A phenylalanine on the target dominates this site: much of the starting binder's interface gathers around it. The target is the spike base protein of the RCAP_Rcc01079 family from Sphingomonas, and the sequence used here may be only one domain of it. The binder is a 91-residue minibinder built from helices.

Target sequence: MAYNASQYPNTPSSSVKRTAVITPSDTASILATKSIFVVSGGTVVLKCSEDSTAQTFANLPAFTELTFEVVAVLATGTTATDIRACY

Starting binder sequence: SSAIERLREKIKELREIIENIEDDKDFDSEEIADLLIEMVPLARAVTKSKATKQLLSEMEQAINKNRDSISIQMVLIYLDVLEEILKAIES

The predicted pose of the binder on its target:
């Protein structure tokens, strides 16, 4: 899957790049991250930019950084309550 | 009280330091980690929640593990969490 800036646009607020809270969703995509940060710990179900299916990361410690290009965090299966995208 | 006020002031000061960094060579990860670590006992002293105290211990461990590689984004996340802890205490 080739990266294309027009396919993954940096949208409104693009003048300041920083962290954002991720709301897990089984249907919504997010801008591909540089990393994500799991604050509270737990299980995260996510898709990286080149994944065809979601991957499950169980029992992550609090304050775990995953240096992944994440395009979705699914609500089904995710028990971590505070996940933040880093751009 | 005074621990809450001191923590709030330290958070503000570090945010200002981070906002004024224009050159990556001026960013000293270990110095910033030391400033963050000073905030943990202040936050622990003012919270009663066992869960929050455990989270603070995990924060301290993460900061110490990554002393030479803390990014500005990581600092902002740590400061946001500390500020949220303060707001929860004040509510």
């Amino acid at each position: 899957m080739a990266y294309n800036a027009s396919q993954y646009p940096n949208t409104p607020s693009s003048s300041v790049k920083r962290t954002a809270v991720i709301t897990p969703s089984d249907t919504a995509s997010i801008l591909a991250t540089k990393s994500i940060f799991v604050v509270s710990g737990g299980t995260v179900v996510l898709k990286c930019s080149e994944d065809s299916t979601a991957q499950t990361f169980a029992n992550l410690p609090a304050f775990t950084e995953l240096t992944f290009e994440v395009v979705a965090v699914l609500a089904t299966g995710t028990t971590a309550t505070d996940i933040r995208a880093c751009y | 009280s005074s621990a809450i006020e001191r923590l709030r002031e330290k958070i503000k000061e570090l945010r200002e330091i981070i906002e004024n960094i224009e050159d990556d060579k001026d960013f000293d990860s270990e110095e910033i980690a030391d400033l963050l670590i000073e905030m943990v006992p202040l936050a622990r002293a003012v919270t009663k929640s066992k869960a929050t105290k455990q989270l603070l211990s995990e924060m301290e461990q993460a900061i110490n593990k990554n002393r030479d590689s803390i990014s500005i984004q990581m600092v902002l996340i740590y400061l946001d969490v500390l500020e949220e802890i303060l707001k929860a205490i004040e509510s």

That phenylalanine is the target's F63. In the starting model, the binder's L55, M59 and A62 on helix 3 and Y78 and V81 on helix 4 all lay against it, while E58 rested on the target's neighboring A62. Further along helix 4, the binder's M74 and I77 met the target's F37, I77 also reached the target's T19, and Q73 sat against the target's C86. The binder's E84 formed a salt bridge with the target's R84, although the target's D82, another negative charge, was close by.

All structures and binding effects described here were computed from models, and none has been tested in the laboratory. Each mutant was built on the best design so far, called the baseline, and an edit was carried forward only if the mutant was predicted to bind better.

## Mutant 1: M59K

The first edit, M59K, was predicted to be harmful. In the starting design, the binder's M59 sat on helix 3 with its flexible, greasy side chain against the target's F63. The lysine that replaced it could not be placed with confidence, so that contact could no longer be counted on. A likely reason is charge: lysine's positive end is costly to bury beside a greasy aromatic ring. The baseline kept M59.

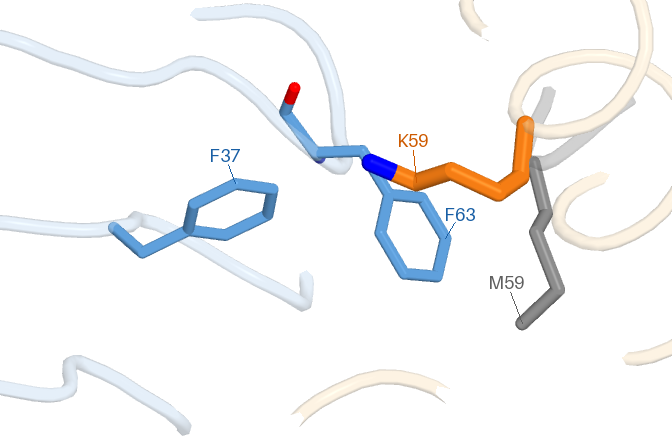
Close-up of M59K, with the old side chain in gray, the new one in orange and the target's F37 and F63 in blue. The close-ups each come from a single predicted structure, whose polar contacts are dashed; the discussion ignores those that don't recur across predictions.

## Mutant 2: M59L

With the edit M59L, predicted affinity was much higher. Leucine kept the contact with the target's F63 that methionine had made, so the change at position 59 alone does not account for the gain. The modeled pose also shifted, and other binder residues picked up contacts: E58 now reached the target's F63, Q73 reached its F37 and I77 reached its R84. These additions may be part of the benefit. M59L was carried forward, making L59 part of the baseline.

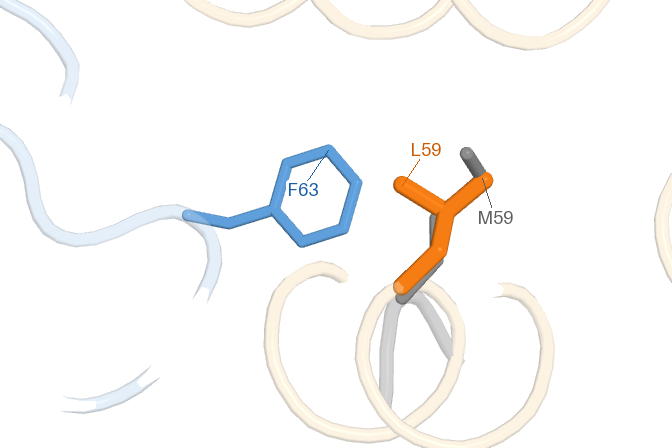
Close-up of M59L beside the target's F63.

## Mutant 3: E19G

The edit E19G was predicted to be harmless, with affinity about level with the baseline. The binder's E19 sits near the end of helix 1 and had no lasting contact with the target. Glycine came only marginally close to the target's T11 and P12, even though the pose shifted. Such slight contact probably carried little weight in the prediction. The baseline retained E19.

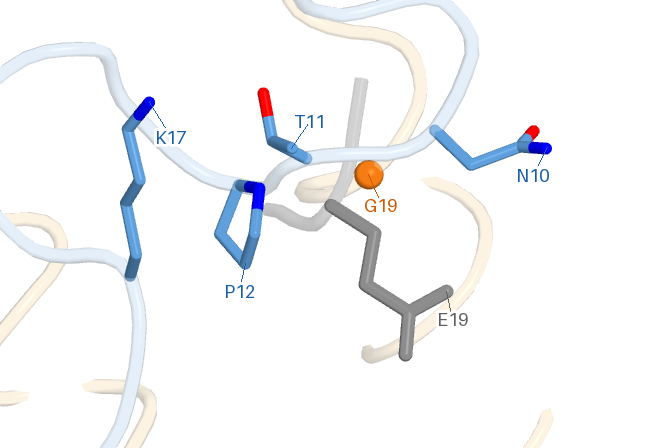
Close-up of E19G with the target's N10, T11, P12 and K17.

## Mutant 4: Q73E

Swapping glutamine for glutamate in the edit Q73E was expected to leave affinity about the same. The binder's Q73, on helix 4, lay against the target's F37 and C86, and E73 did likewise after a shift in the pose. The two side chains are nearly the same size, which may explain why the contacts survived. The added negative charge brought no clear predicted gain or loss. Q73 stayed in the baseline.

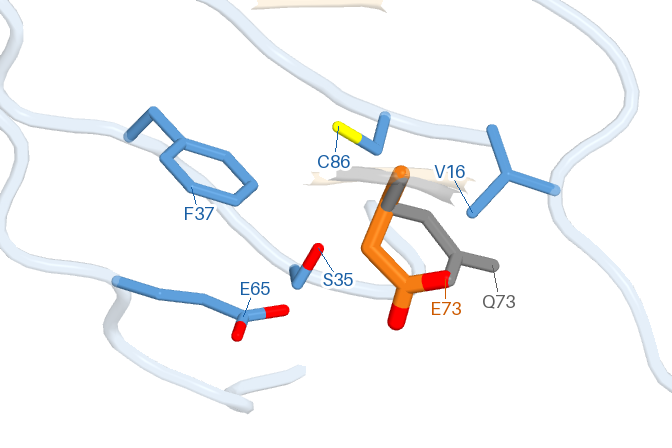
Close-up of Q73E with the target's V16, S35, F37, E65 and C86.

## Mutant 5: E19P

The edit E19P returned to helix 1, and it too was predicted to be harmless. Neither the original glutamate nor the new proline held a lasting contact with the target, so there was little at this position for the edit to disturb. Proline often fits poorly within a helix, however, and a neutral binding prediction does not show that the binder would fold equally well. E19 remained in the baseline.

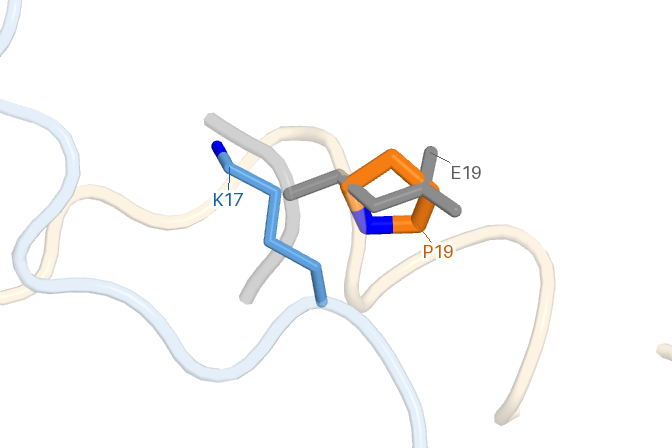
Close-up of E19P near the target's K17.

## Mutant 6: L55Q

The edit L55Q was expected to enhance affinity, by a plain margin. Position 55 is on helix 3, where the baseline's leucine rested against the target's F63. Glutamine, a polar residue, rested there too. Since the same target residue was contacted before and after, the contacts do not explain the improvement. What they do show is that a polar side chain could be modeled beside this phenylalanine without losing it. L55Q was carried forward alongside M59L.

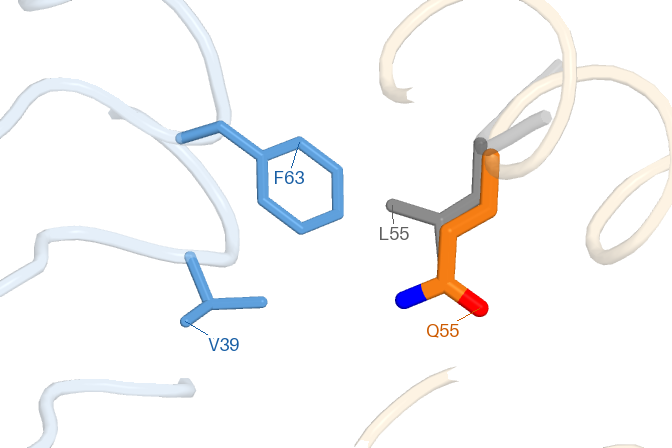
Close-up of L55Q with the target's V39 and F63.

## Mutant 7: S71T

Predicted affinity barely moved with the edit S71T. The binder's S71 lies in a loop, at the fringe of the interface, and made only glancing contact with the target's E65. Threonine, which adds one methyl group while keeping the hydroxyl, made the same glancing contact. So small a chemical change at so light a contact would be expected to matter little. The baseline kept S71.

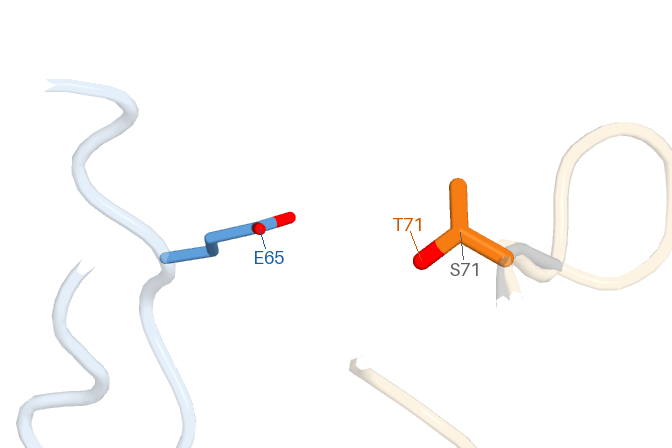
Close-up of S71T with the target's E65.

## Mutant 8: M74W

The edit M74W was predicted to be strongly harmful. On helix 4, the binder's M74 lay against the target's F37. Tryptophan kept that contact, added one with the target's F63, and its side chain formed a hydrogen bond to the backbone of F63. At the same time, the binder's E58 lost its own contact with F63. The bulk of tryptophan may have upset the surrounding fit, at a cost greater than the new contacts could repay. The mutant shows that a longer list of contacts need not mean a better prediction. M74 stayed.

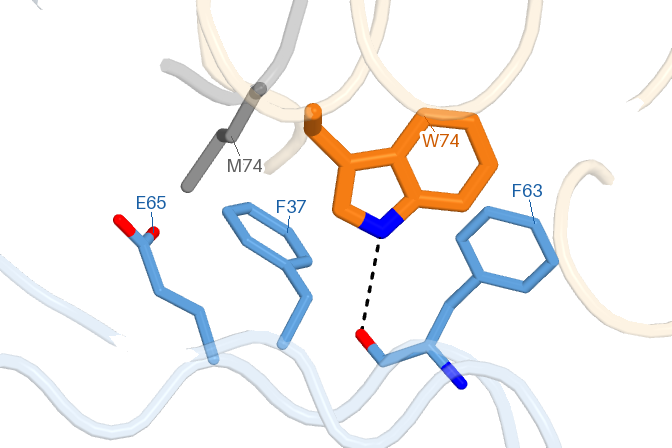
Close-up of M74W with the target's F37, F63 and E65.

## Mutant 9: E84Y

With the edit E84Y, predicted affinity was far lower. The binder's E84, on helix 4, had formed a salt bridge with the target's R84, its negative charge paired with the arginine's positive one. Tyrosine is normally uncharged and cannot replace that pairing, and the model gave it no reliable placement. Loss of the charge pair is the likeliest reason for the drop. The baseline kept E84.

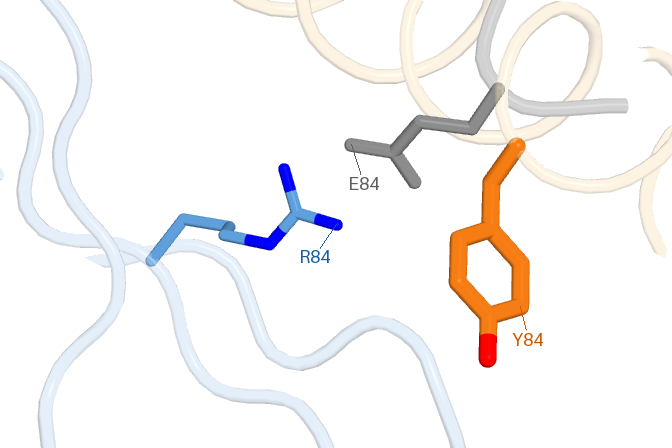
Close-up of E84Y with the target's R84.

## Mutant 10: L59T

The edit L59T, at the position already changed from methionine to leucine, was expected to reduce affinity greatly. The baseline's L59 lay against the target's F63, whereas threonine had no dependable placement there. Threonine is smaller and more polar than leucine, so it probably offered the aromatic ring too little greasy surface. L59 remained in the baseline.

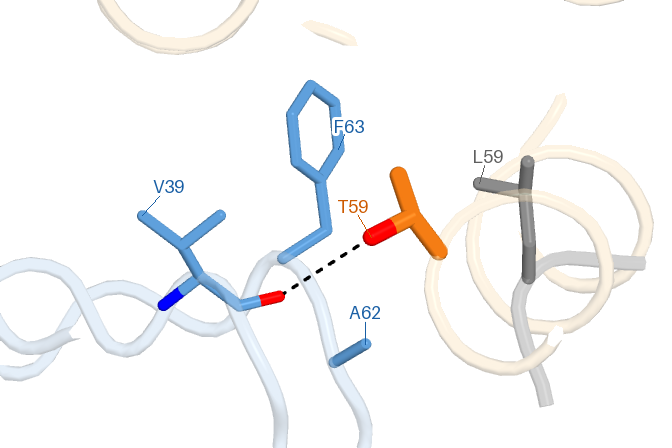
Close-up of L59T with the target's V39, A62 and F63.

## Mutant 11: I77F

The edit I77F was predicted to be very harmful. In the baseline, the binder's I77 on helix 4 touched four target residues: T19, F37, R84 and C86. Phenylalanine touched the same four, but a hydrogen bond between the binder's D80 and the target's T19 disappeared. The larger aromatic ring may have been too bulky for this spot, disturbing its neighborhood even while its own contacts were kept. The baseline held on to I77.

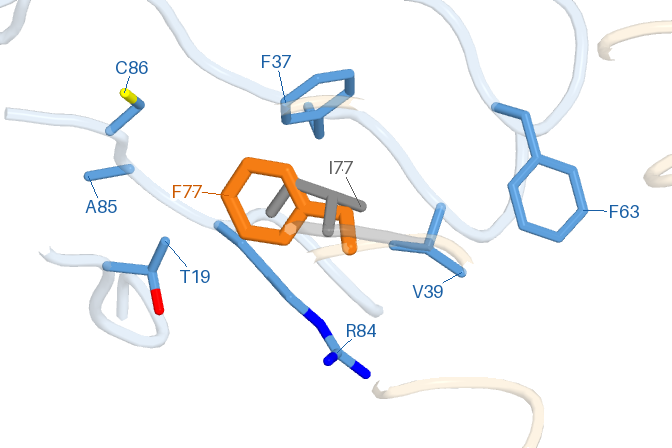
Close-up of I77F with the target's T19, F37, V39, F63, R84, A85 and C86.

## Mutant 12: E19A

The edit E19A left predicted affinity essentially unchanged. As with the glycine and proline mutants, the starting point was a helix 1 glutamate without a stable target contact, and alanine made none either. Removing the charge and most of the side chain therefore seemed to cost the modeled interface nothing. E19 stayed in place.

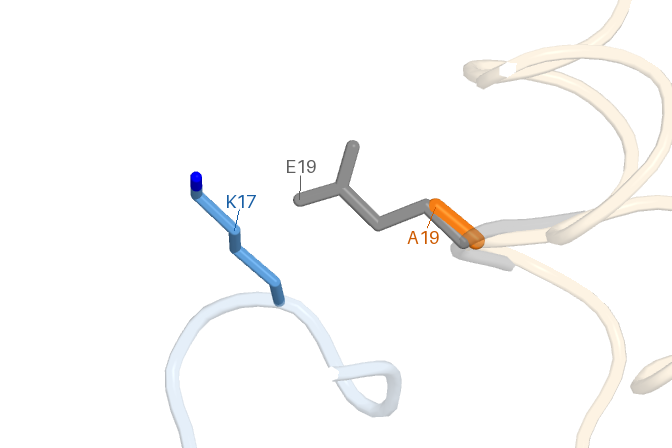
Close-up of E19A near the target's K17.

## Mutant 13: L59M

The edit L59M restored the original methionine, now in a baseline that also carried Q55, and it was predicted to be harmful. Both leucine and methionine lay against the target's F63, so the contacts alone do not show why leucine was favored. The direction did agree with the earlier exchange, in which replacing methionine with leucine was predicted to help. L59 was retained.

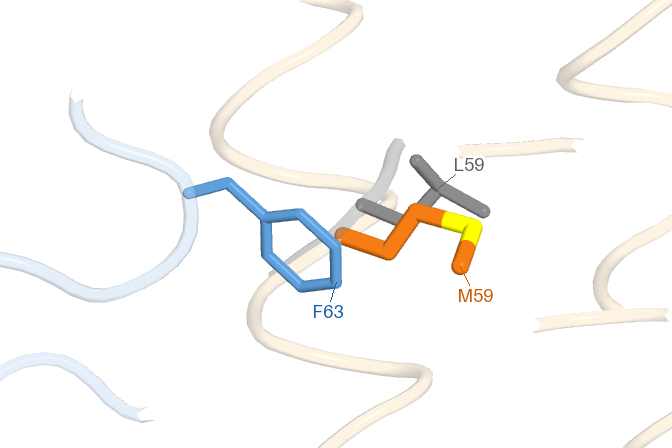
Close-up of L59M beside the target's F63.

## Mutant 14: I77A

Cutting isoleucine back to alanine with the edit I77A was expected to reduce affinity severely. The baseline's I77 touched the target's T19, F37, R84 and C86, but the model could not place A77 with any assurance. Alanine is greasy but small, and it probably could not fill the space that isoleucine had occupied. The baseline kept I77.

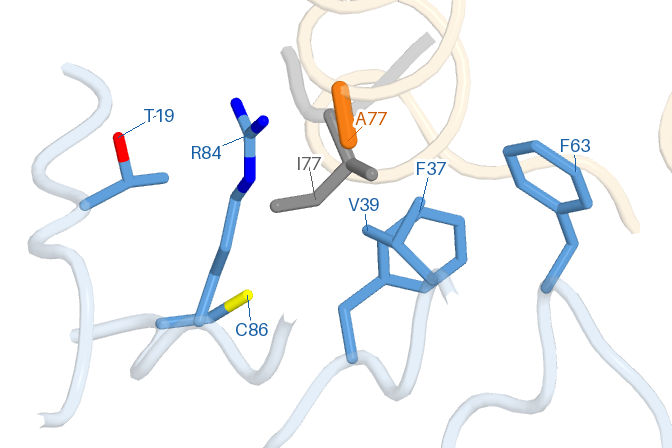
Close-up of I77A with the target's T19, F37, V39, F63, R84 and C86.

## Mutant 15: I77G

For the edit I77G, predicted affinity was again far lower. Glycine has no side chain beyond a hydrogen, and the model found no trustworthy placement for it against the four target residues that I77 had touched. Loss of greasy bulk is the natural inference, as it was for alanine. I77 stayed.

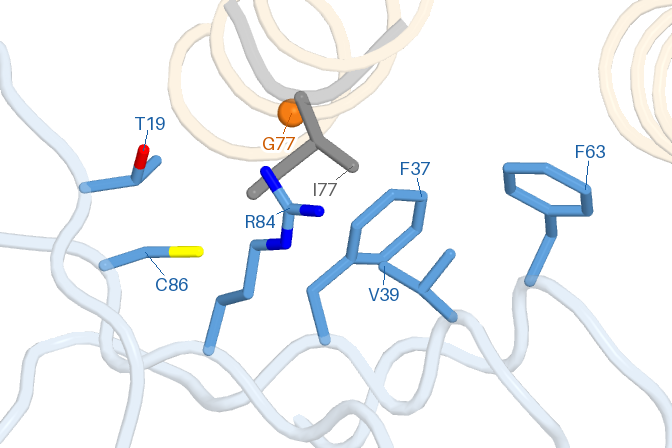
Close-up of I77G with the target's T19, F37, V39, F63, R84 and C86.

## Mutant 16: L76Q

The edit L76Q was predicted to be harmless. The binder's L76, on helix 4, rested against the target's K17. Glutamine gave up that contact and only grazed the target's V16. Because the prediction hardly changed, leucine's contact with the lysine was probably worth little. The baseline kept L76.

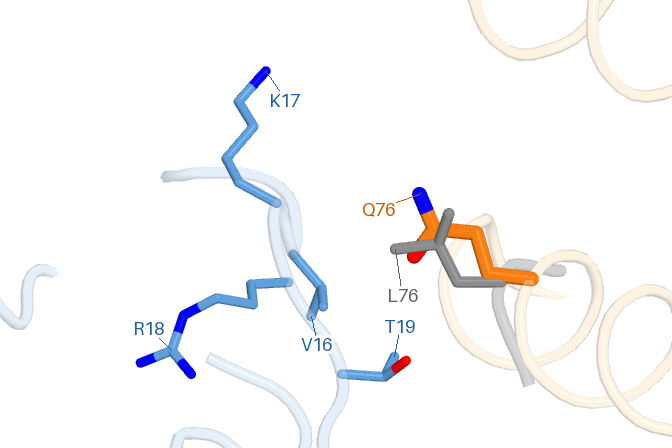
Close-up of L76Q with the target's V16, K17, R18 and T19.

## Mutant 17: L76D

The edit L76D was predicted to be helpful, by a plain margin. Leucine's contact with the target's K17 gave way to a salt bridge between the binder's D76 and the target's R18. Opposite charges attract, and this new pairing is the likeliest source of the gain. The uncharged glutamine tried at the same position had formed no such bridge. L76D was carried forward.

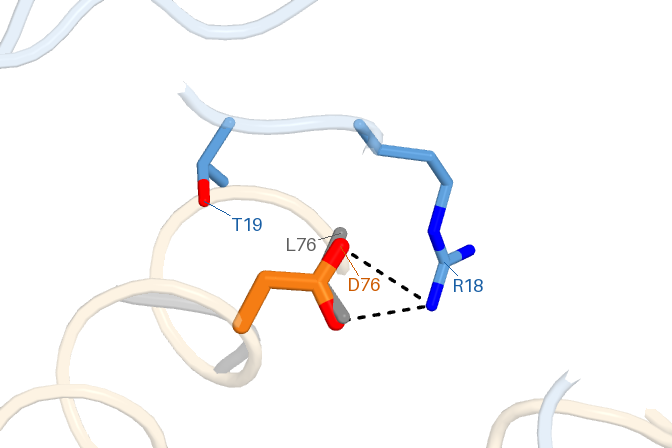
Close-up of L76D with the target's R18 and T19.

## The best design

The best design carried three edits, M59L, L55Q and L76D, and its predicted affinity was far higher than that of the starting binder. The model was confident of its interface. The binder's Q55, E58, L59, A62, Y78 and V81 surrounded the target's F63, with E58 also touching the target's A62. Q73 reached the target's K34, F37 and C86, while M74 lay against F37. I77 kept its four contacts, D80 was hydrogen-bonded to the target's T19, and D76 and E84 formed salt bridges with the target's R18 and R84.

Best binder sequence: SSAIERLREKIKELREIIENIEDDKDFDSEEIADLLIEMVPLARAVTKSKATKQQLSELEQAINKNRDSISIQMVDIYLDVLEEILKAIES

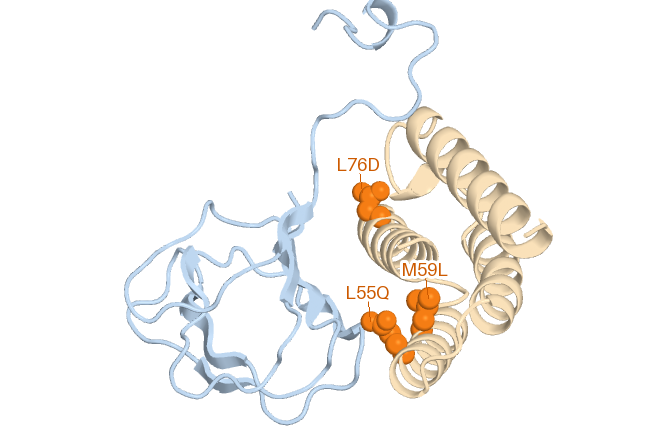
The whole final complex, with the target in pale blue, the binder in pale orange and the side chains that differ from the start as orange spheres.

## What this target wants from a binder

The predictions favored a binder that surrounds the target's F63 with a close-fitting, mostly greasy surface. Position 59 was central to it: leucine was preferred to methionine, while lysine and threonine were both predicted to be harmful. Not every neighbor had to be greasy, since glutamine was favored over leucine at position 55, for reasons the contacts leave open. The binder's A62, Y78 and V81 also touched F63, but they were never varied, so their importance is only suggested.

Position 77 called for a mid-sized greasy side chain beside the target's T19, F37, R84 and C86. Isoleucine was favored, while alanine and glycine appeared too small and phenylalanine too large. At position 74, methionine against the target's F37 was much preferred to tryptophan, the only alternative tried.

Charge seemed to matter where it could pair with an arginine. The predictions favored aspartate at position 76, facing the target's R18, and glutamate at position 84, facing the target's R84. Losing the charge at 84 was predicted to be costly, although tyrosine was the only replacement examined.

Other positions looked more forgiving. Glutamine and glutamate were about equal at position 73, serine and threonine were interchangeable at 71, and nothing tried at 19 shifted the prediction. The predictions therefore favored avoiding charge at position 59, oversized aromatics at 74 and 77, and undersized residues at 77, and spending design effort on the helix 3 and helix 4 faces that meet the target.